# A minibinder against a gamma-glutamylcyclotransferase family protein

The binder covered a patch of short helices and loops on a gamma-glutamylcyclotransferase family protein from Nematocera, where aliphatic and aromatic side chains lay among charged ones. All structures and binding effects described here were computed rather than measured, and may be mistaken.

Target sequence: MATSSNLIRVFVYGTLKSGQPNHFLMQDVKNGMAKFIARAVTTEKFPLVVATRYNIPFLLNKPGTGNYINGEIYEVDQQMFEVLDKLEDYPTWYDREILEMSTTDQKISCWIYMLKNYPEKLLKLPMLTSYESSVDKPYLESYYDYCSMETMNEDLKNF

Starting sequence of the 64-residue minibinder: MSDRELLEELFRKYPIPEKIQRRLFNIVKKFGFITRIMLKHVLERAGLPFTPEQIEEILDELFN

Predicted complex (target, then binder):
């Protein structure tokens, strides 16, 4: 099987980063393969906000607003990429684009998940350069207890 | 055995809170499967009266 011919570069900035609550999904060989490549930063500014009662990080697709976003580049196989799409509910919830990321040595084109449709009031939230789940605002896995697109949309509208 | 049957066996043998049971079934619904590591992640964070070693023994039984 030719595993190296289908490697896909993904930039992660939220719960999938090293040390963050969903990173274990990328470490699970049953989900496929993921290889850390580099720490990186977006070459454009974007709003990165934490919203809803579940303290979910959202990267809003509004280039030019917010900050350059710190994250990590991974090379993943097709199987892992499909797991990431399911985690992000692509394409019904998050969308994805190929954007250029800066590393120490070079620029690398990567897939990045962003929220295209969002209430404008999210732009009034504090805008981060880097996401970390914290004791004060922990990412809440109880999100899985109520999982639906309708529930998430209601939470976002009423946040 | 299927991933749903694996969860049903877990719940039959151990007093897993209903909220955690629902979370595990929702993982299977969302991904179409549940791996050993996914199940371990949830059990470790569930506040159950099990040591890490006991959790590993439970997982070994279920996935063997």
């Amino acid at each position: 099987m030719a595993t190296s011919s289908n490697l896909i570069r993904v930039f992660v900035y939220g719960t999938l980063k090293s040390g963050q609550p969903n990173h274990f999904l990328m470490q699970d060989v049953k989900n496929g393969m993921a290889k850390f490549i580099a720490r990186a930063v977006t070459t454009e500014k974007f709003p990165l906000v934490v919203a809803t009662r579940y303290n979910i990080p959202f990267l809003l697709n509004k280039p030019g607003t917010g900050n350059y976003i710190n994250g990590e580049i991974y090379e993943v196989d097709q199987q892992m990429f499909e797991v990431l799409d399911k985690l992000e509910d692509y394409p019904t919830w998050y969308d994805r684009e190929i954007l250029e990321m800066s590393t120490t040595d070079q620029k690398i084109s990567c897939w990045i998940y962003m929220l295209k449709n969002y209430p404008e009031k999210l732009l009034k939230l504090p805008m981060l350069t880097s996401y970390e789940s914290s004791v004060d605002k922990p990412y809440l896995e109880s999100y899985y207890d109520y999982c639906s697109m309708e529930t998430m949309n209601e939470d976002l509208k009423n946040f | 055995m299927s991933d749903r049957e694996l969860l049903e066996e877990l719940f039959r043998k151990y007093p897993i809170p209903e909220k955690i049971q629902r979370r595990l079934f929702n993982i299977v619904k969302k991904f179409g499967f549940i791996t050993r590591i996914m199940l371990k992640h949830v059990l470790e964070r569930a506040g159950l009266p099990f040591t890490p070693e006991q959790i590993e023994e439970i997982l070994d039984e279920l996935f063997n």

Each round edited the binder and compared the variant with the parent sequence, the best design up to that point. Edits came in pairs, so individual contributions could only be inferred.

## Helix 2 and the adjoining loop

According to the prediction, K30Q with F31M, in round 1, made the binder far worse at holding the target. In the parent, binder K30 formed a salt bridge with target D89, hydrogen-bonded to the backbone of target K86 and lay against target L87 and Y144. Binder F31 packed against target V83, K86 and L87. Glutamine removed the charge and methionine the rigid ring, and the variant could not be placed reliably.

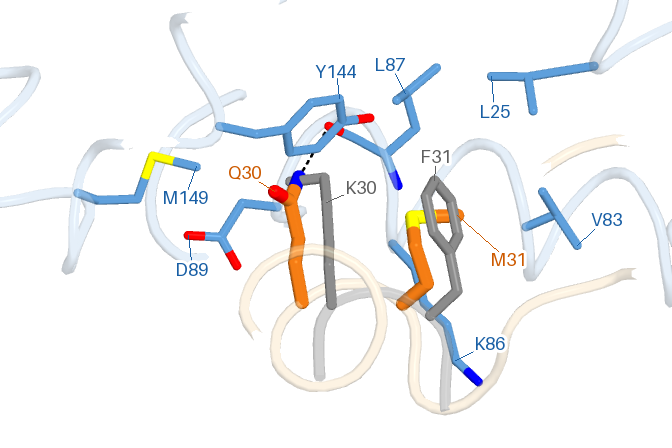
Binder edits K30Q and F31M, old side chains in gray and new in orange, with target residues including V83, K86, L87 and D89 in blue. Dashes in these pictures mark polar contacts in a single prediction; the text follows the consensus of the predictions, so the two can differ.

Round 2 tried F31Y with M38I, and modeled binding dropped sharply, leaving no dependable complex. Tyrosine may have put a hydroxyl into the largely nonpolar site of binder F31, while branched isoleucine may have fitted target L25 less well than the flexible methionine of helix 3.

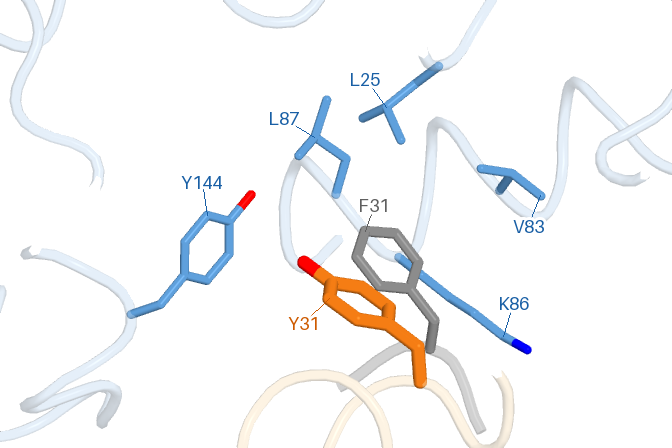
F31Y, laid onto the parent pose, with target L25, V83, K86 and L87.

The N26Y and T35Y variant of round 3 was expected to bind much more weakly. Binder N26 had hydrogen-bonded to the backbone of target Y144, and binder T35, in the loop, had bonded to target D28 while touching target K30. The variant's position was uncertain, perhaps because bulky rings could not reproduce these short-range polar contacts.

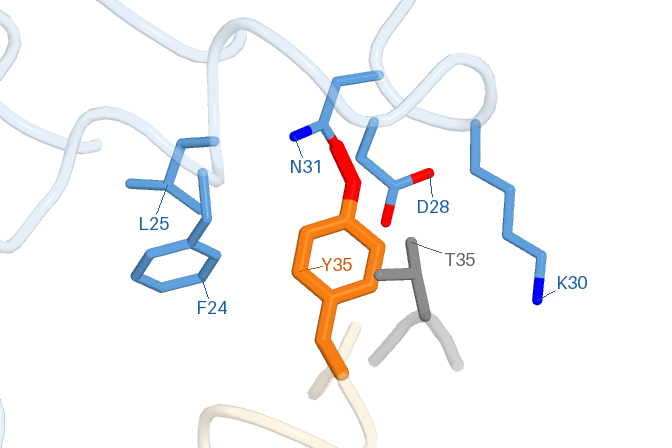
T35Y with target L25, D28, K30 and N31.

The modeling in round 4 suggested that K19H with K30Q greatly loosened binding, and it gave no trustworthy arrangement. Binder K19 had only grazed target D145, so suspicion fell on the second edit, which again removed the positive charge facing target D89.

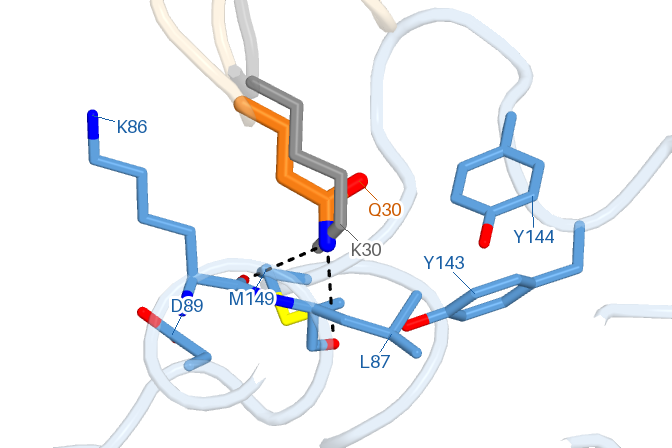
K30Q with target K86, L87, D89 and Y144.

In round 5, the model indicated that N26R with F31N severely weakened the interface. No settled pose emerged. Arginine was probably too long to repeat the bond from binder N26 to the target backbone, and asparagine offered little nonpolar surface to target V83 and L87.

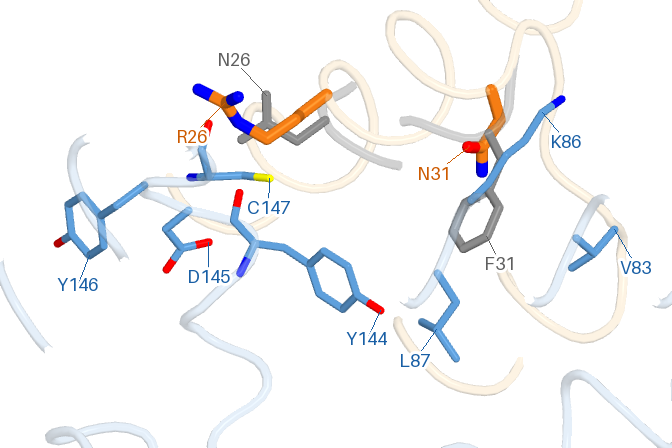
F31N and N26R, laid onto the parent pose, with target V83, L87, Y144 and D145.

For F31V with I37Y, in round 6, the computed result was badly impaired binding, with the placement unresolved. Valine kept binder position 31 hydrophobic but shortened its reach. Tyrosine may also have crowded target D28, against which binder I37 had rested.

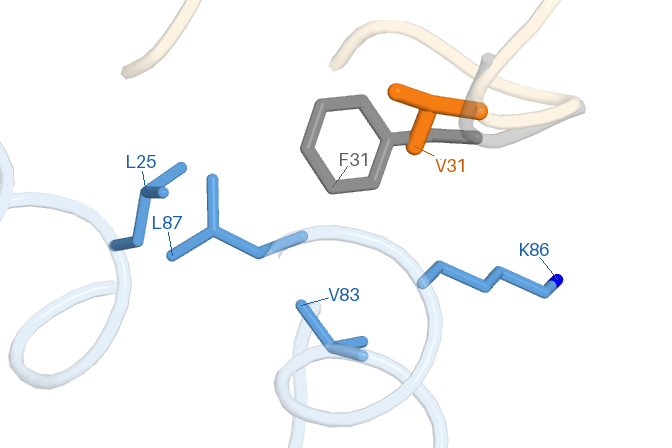
F31V, laid onto the parent pose, with target L25, V83, K86 and L87.

## Contacts near target F24, E141 and D145

By the prediction for round 7, M38F with H41F left the binder much less able to hold the target. Binder M38 had touched target L25, while binder H41 had packed against target F24 and E141 and hydrogen-bonded to the latter. Phenylalanine could not supply that bond, and the larger rings may have fitted poorly, since no credible complex was obtained.

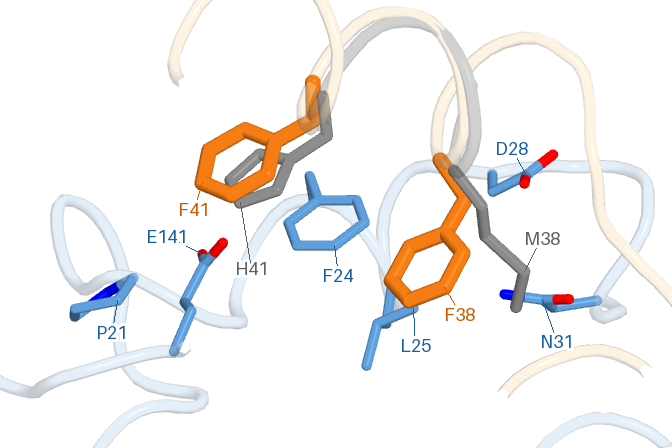
M38F and H41F, laid onto the parent pose, with target F24, L25 and E141.

Round 8 tested R23H with F31S, and binding fell steeply in the model, which found no reliable pose. Histidine, short and mostly neutral, was unlikely to keep the salt bridge from binder R23 to target D145. Serine removed nearly all the packing surface of binder F31.

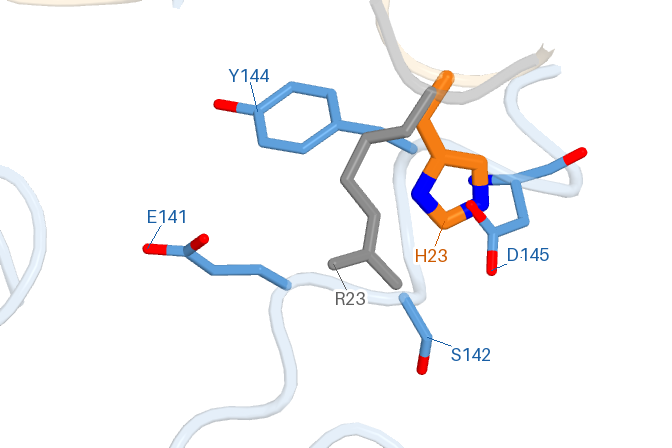
R23H, laid onto the parent pose, with target E141, Y144 and D145.

The round 9 variant, R23K with H41R, was predicted to be a far poorer binder and could not be positioned with confidence. Both new side chains were positive, like suitable partners for target D145 and E141, so charge alone seemed insufficient. The compact ring of binder H41 may have mattered for packing against target F24.

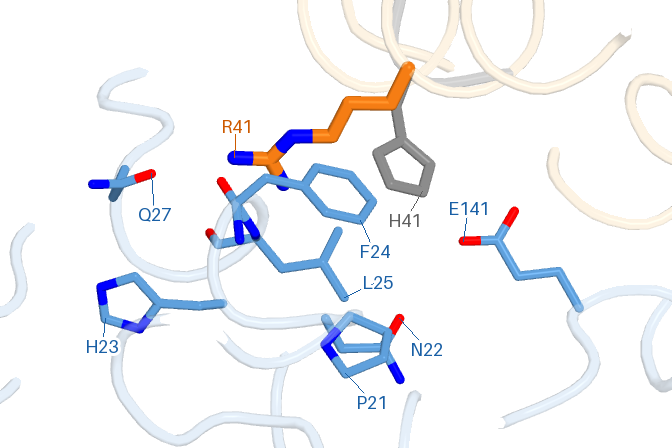
H41R, laid onto the parent pose, with target P21, F24, L25 and E141.

## The loop and its flanking helices

The modeled complex of round 10 suggested that F33Y with I37V greatly tightened binding. Binder F33, in the loop, had only brushed target N31 and V83, whereas tyrosine hydrogen-bonded to target N31. Binder V37 still rested against target D28, as isoleucine had. The new bond was the likelier explanation, although the smaller valine may have helped. This variant became the parent sequence.

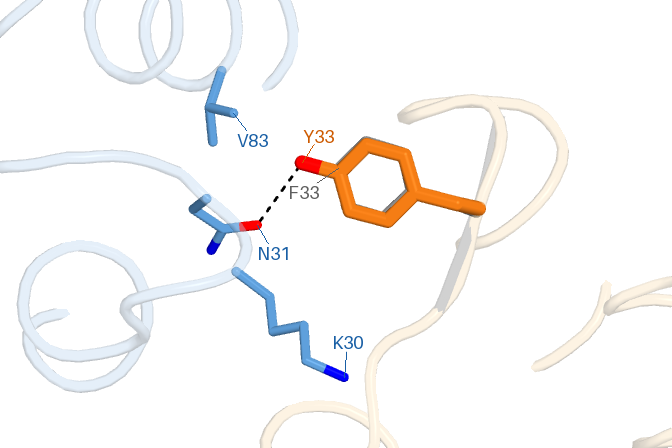
F33Y with target K30, N31 and V83.

In round 11, the model reported that K30R with F31V markedly weakened the interface. Binder R30 touched target K86 and L87 and kept the parent's bond to the L87 backbone, but lost the bond to target K86, the salt bridge with target D89 and the packing on target Y144. Binder V31 retained only its backbone bond to target K86, which suggested that the ring had been needed for packing. Elsewhere, binder R23 switched from target D145 to E141, and binder N26 gained a bond to the D145 backbone, apparently without compensating.

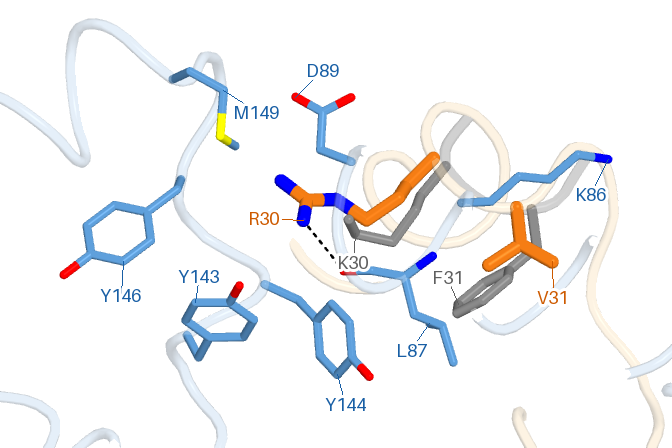
K30R and F31V with target K86, L87, D89 and Y144.

The computed outcome of F31H with R45K, in round 12, was heavily impaired binding and no dependable pose. Histidine placed a smaller, more polar ring by target V83 and L87. Lysine kept the charge of binder R45, on helix 3, but may have been less suited to its salt bridge with target E141.

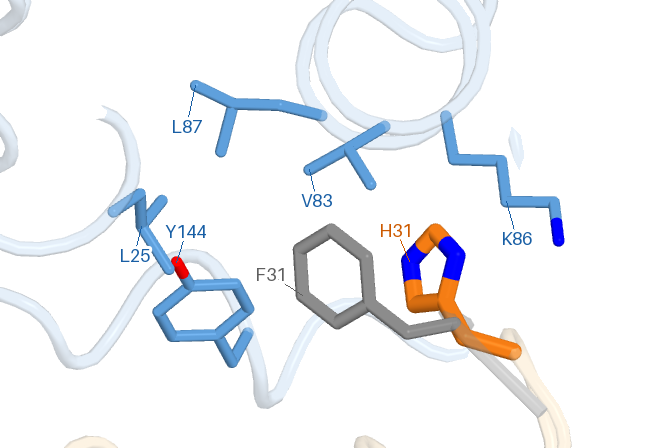
F31H, laid onto the parent pose, with target L25, V83, K86 and L87.

According to the prediction, Y33D with T35Q, in round 13, gave the binder a far weaker hold, and its placement was unclear. Aspartate probably could not repeat the bond from binder Y33 to target N31, and it added negative charge in the region of target D28. Glutamine may have been too long to bond to D28 as binder T35 had.

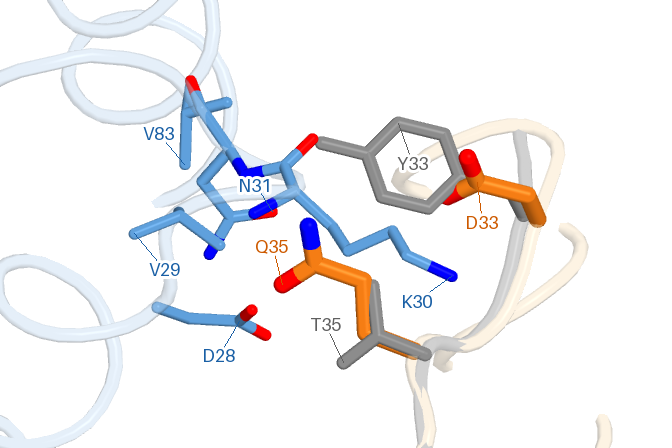
T35Q and Y33D, laid onto the parent pose, with target D28, K30 and N31.

## The surroundings of target Y144 and the binder's body

Round 14 tried L24F with I27V, both in helix 2, and modeled binding rose. Binder position 24 made no lasting target contact with either residue. Binder I27 had packed against target Y144, and valine touched both Y143 and Y144. Binder N26 gained packing on target Y144 and Y146, and binder K29 on Y146, while binder R23 lost its salt bridge with target D145. The helix may have settled more closely against the tyrosines. Both edits were carried forward.

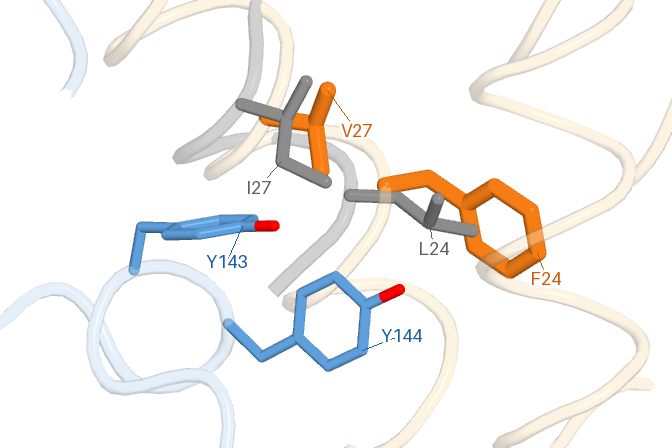
I27V and L24F with target Y143 and Y144.

The R36E and L59G variant of round 15 was expected to bind better. Neither position, in helices 3 and 4 respectively, touched the target consistently before or after, so the contacts did not explain the gain. The variant became the parent sequence.

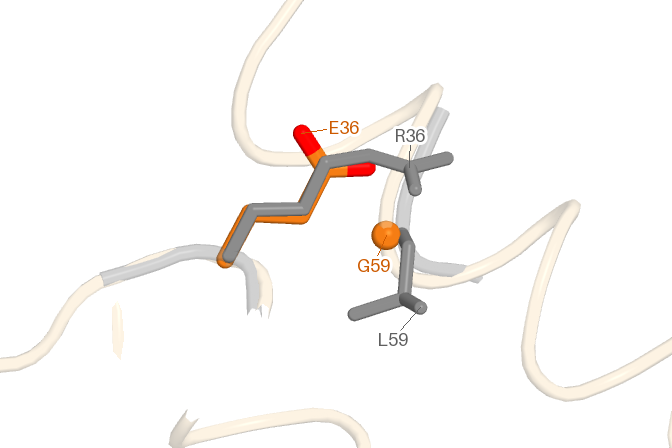
R36E and L59G, with no target residue close enough to be drawn.

The modeled complex of round 16 suggested that V42I with R45W loosened binding. Binder I42 packed against target Y144 just as valine had. Binder R45, however, had formed a salt bridge with target E141, bonded to the backbone of target Y139 and packed against E141 and Y144, whereas tryptophan made no lasting contact. That loss was the probable cause. Binder H41 also moved its hydrogen bond from target Y144 to E141, and binder F31 traded packing on target L25 for K86. The parent was retained.

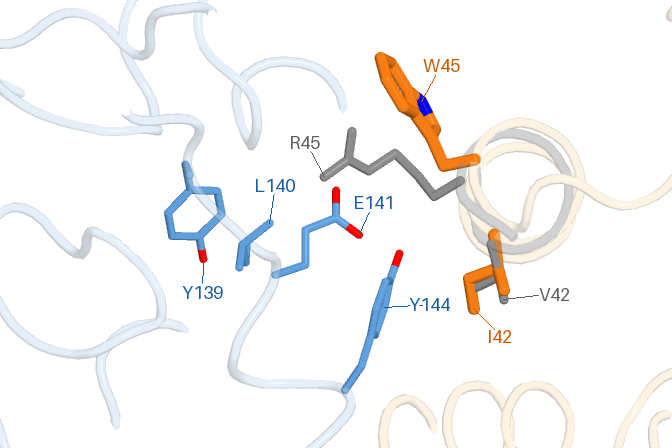
R45W and V42I with target Y139, L140, E141 and Y144.

## The interface as a whole

The best design came from round 15 and carried L24F, I27V, F33Y, R36E, I37V and L59G. It was predicted to bind far better than the starting design, with a confidently modeled interface.

Final sequence: MSDRELLEELFRKYPIPEKIQRRFFNVVKKFGYITEVMLKHVLERAGLPFTPEQIEEIGDELFN

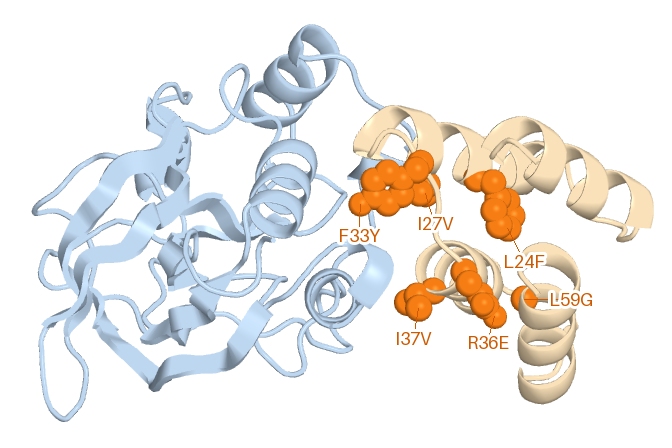
The final complex, with the target in pale blue, the binder in pale orange and side chains that differ from the start as orange spheres.

The predictions favored a nonpolar aromatic ring at binder position 31, against target L25, V83, L87 and Y143, with lysine at position 30 reaching target D89 and the nearby backbone. In the loop, they favored tyrosine at 33 for target N31 and a small hydrogen-bonding threonine at 35 for target D28. Target Y144 was surrounded by binder R23, N26, V27, H41 and V42. Along helix 3, the preferred design had compact valine at 37, flexible methionine at 38 against target L25, histidine at 41 against target F24, and arginine at 45 paired with target E141.

The predictions argued against replacing binder K30, F31 or R45, even with similar residues, and against larger side chains at 26, 35 or 41, although each was tested only alongside another edit. The salt bridge to target D145 appeared dispensable. Overall, they favored preserving the central packing and the charge pairs with target D89 and E141 while refining the fit around them.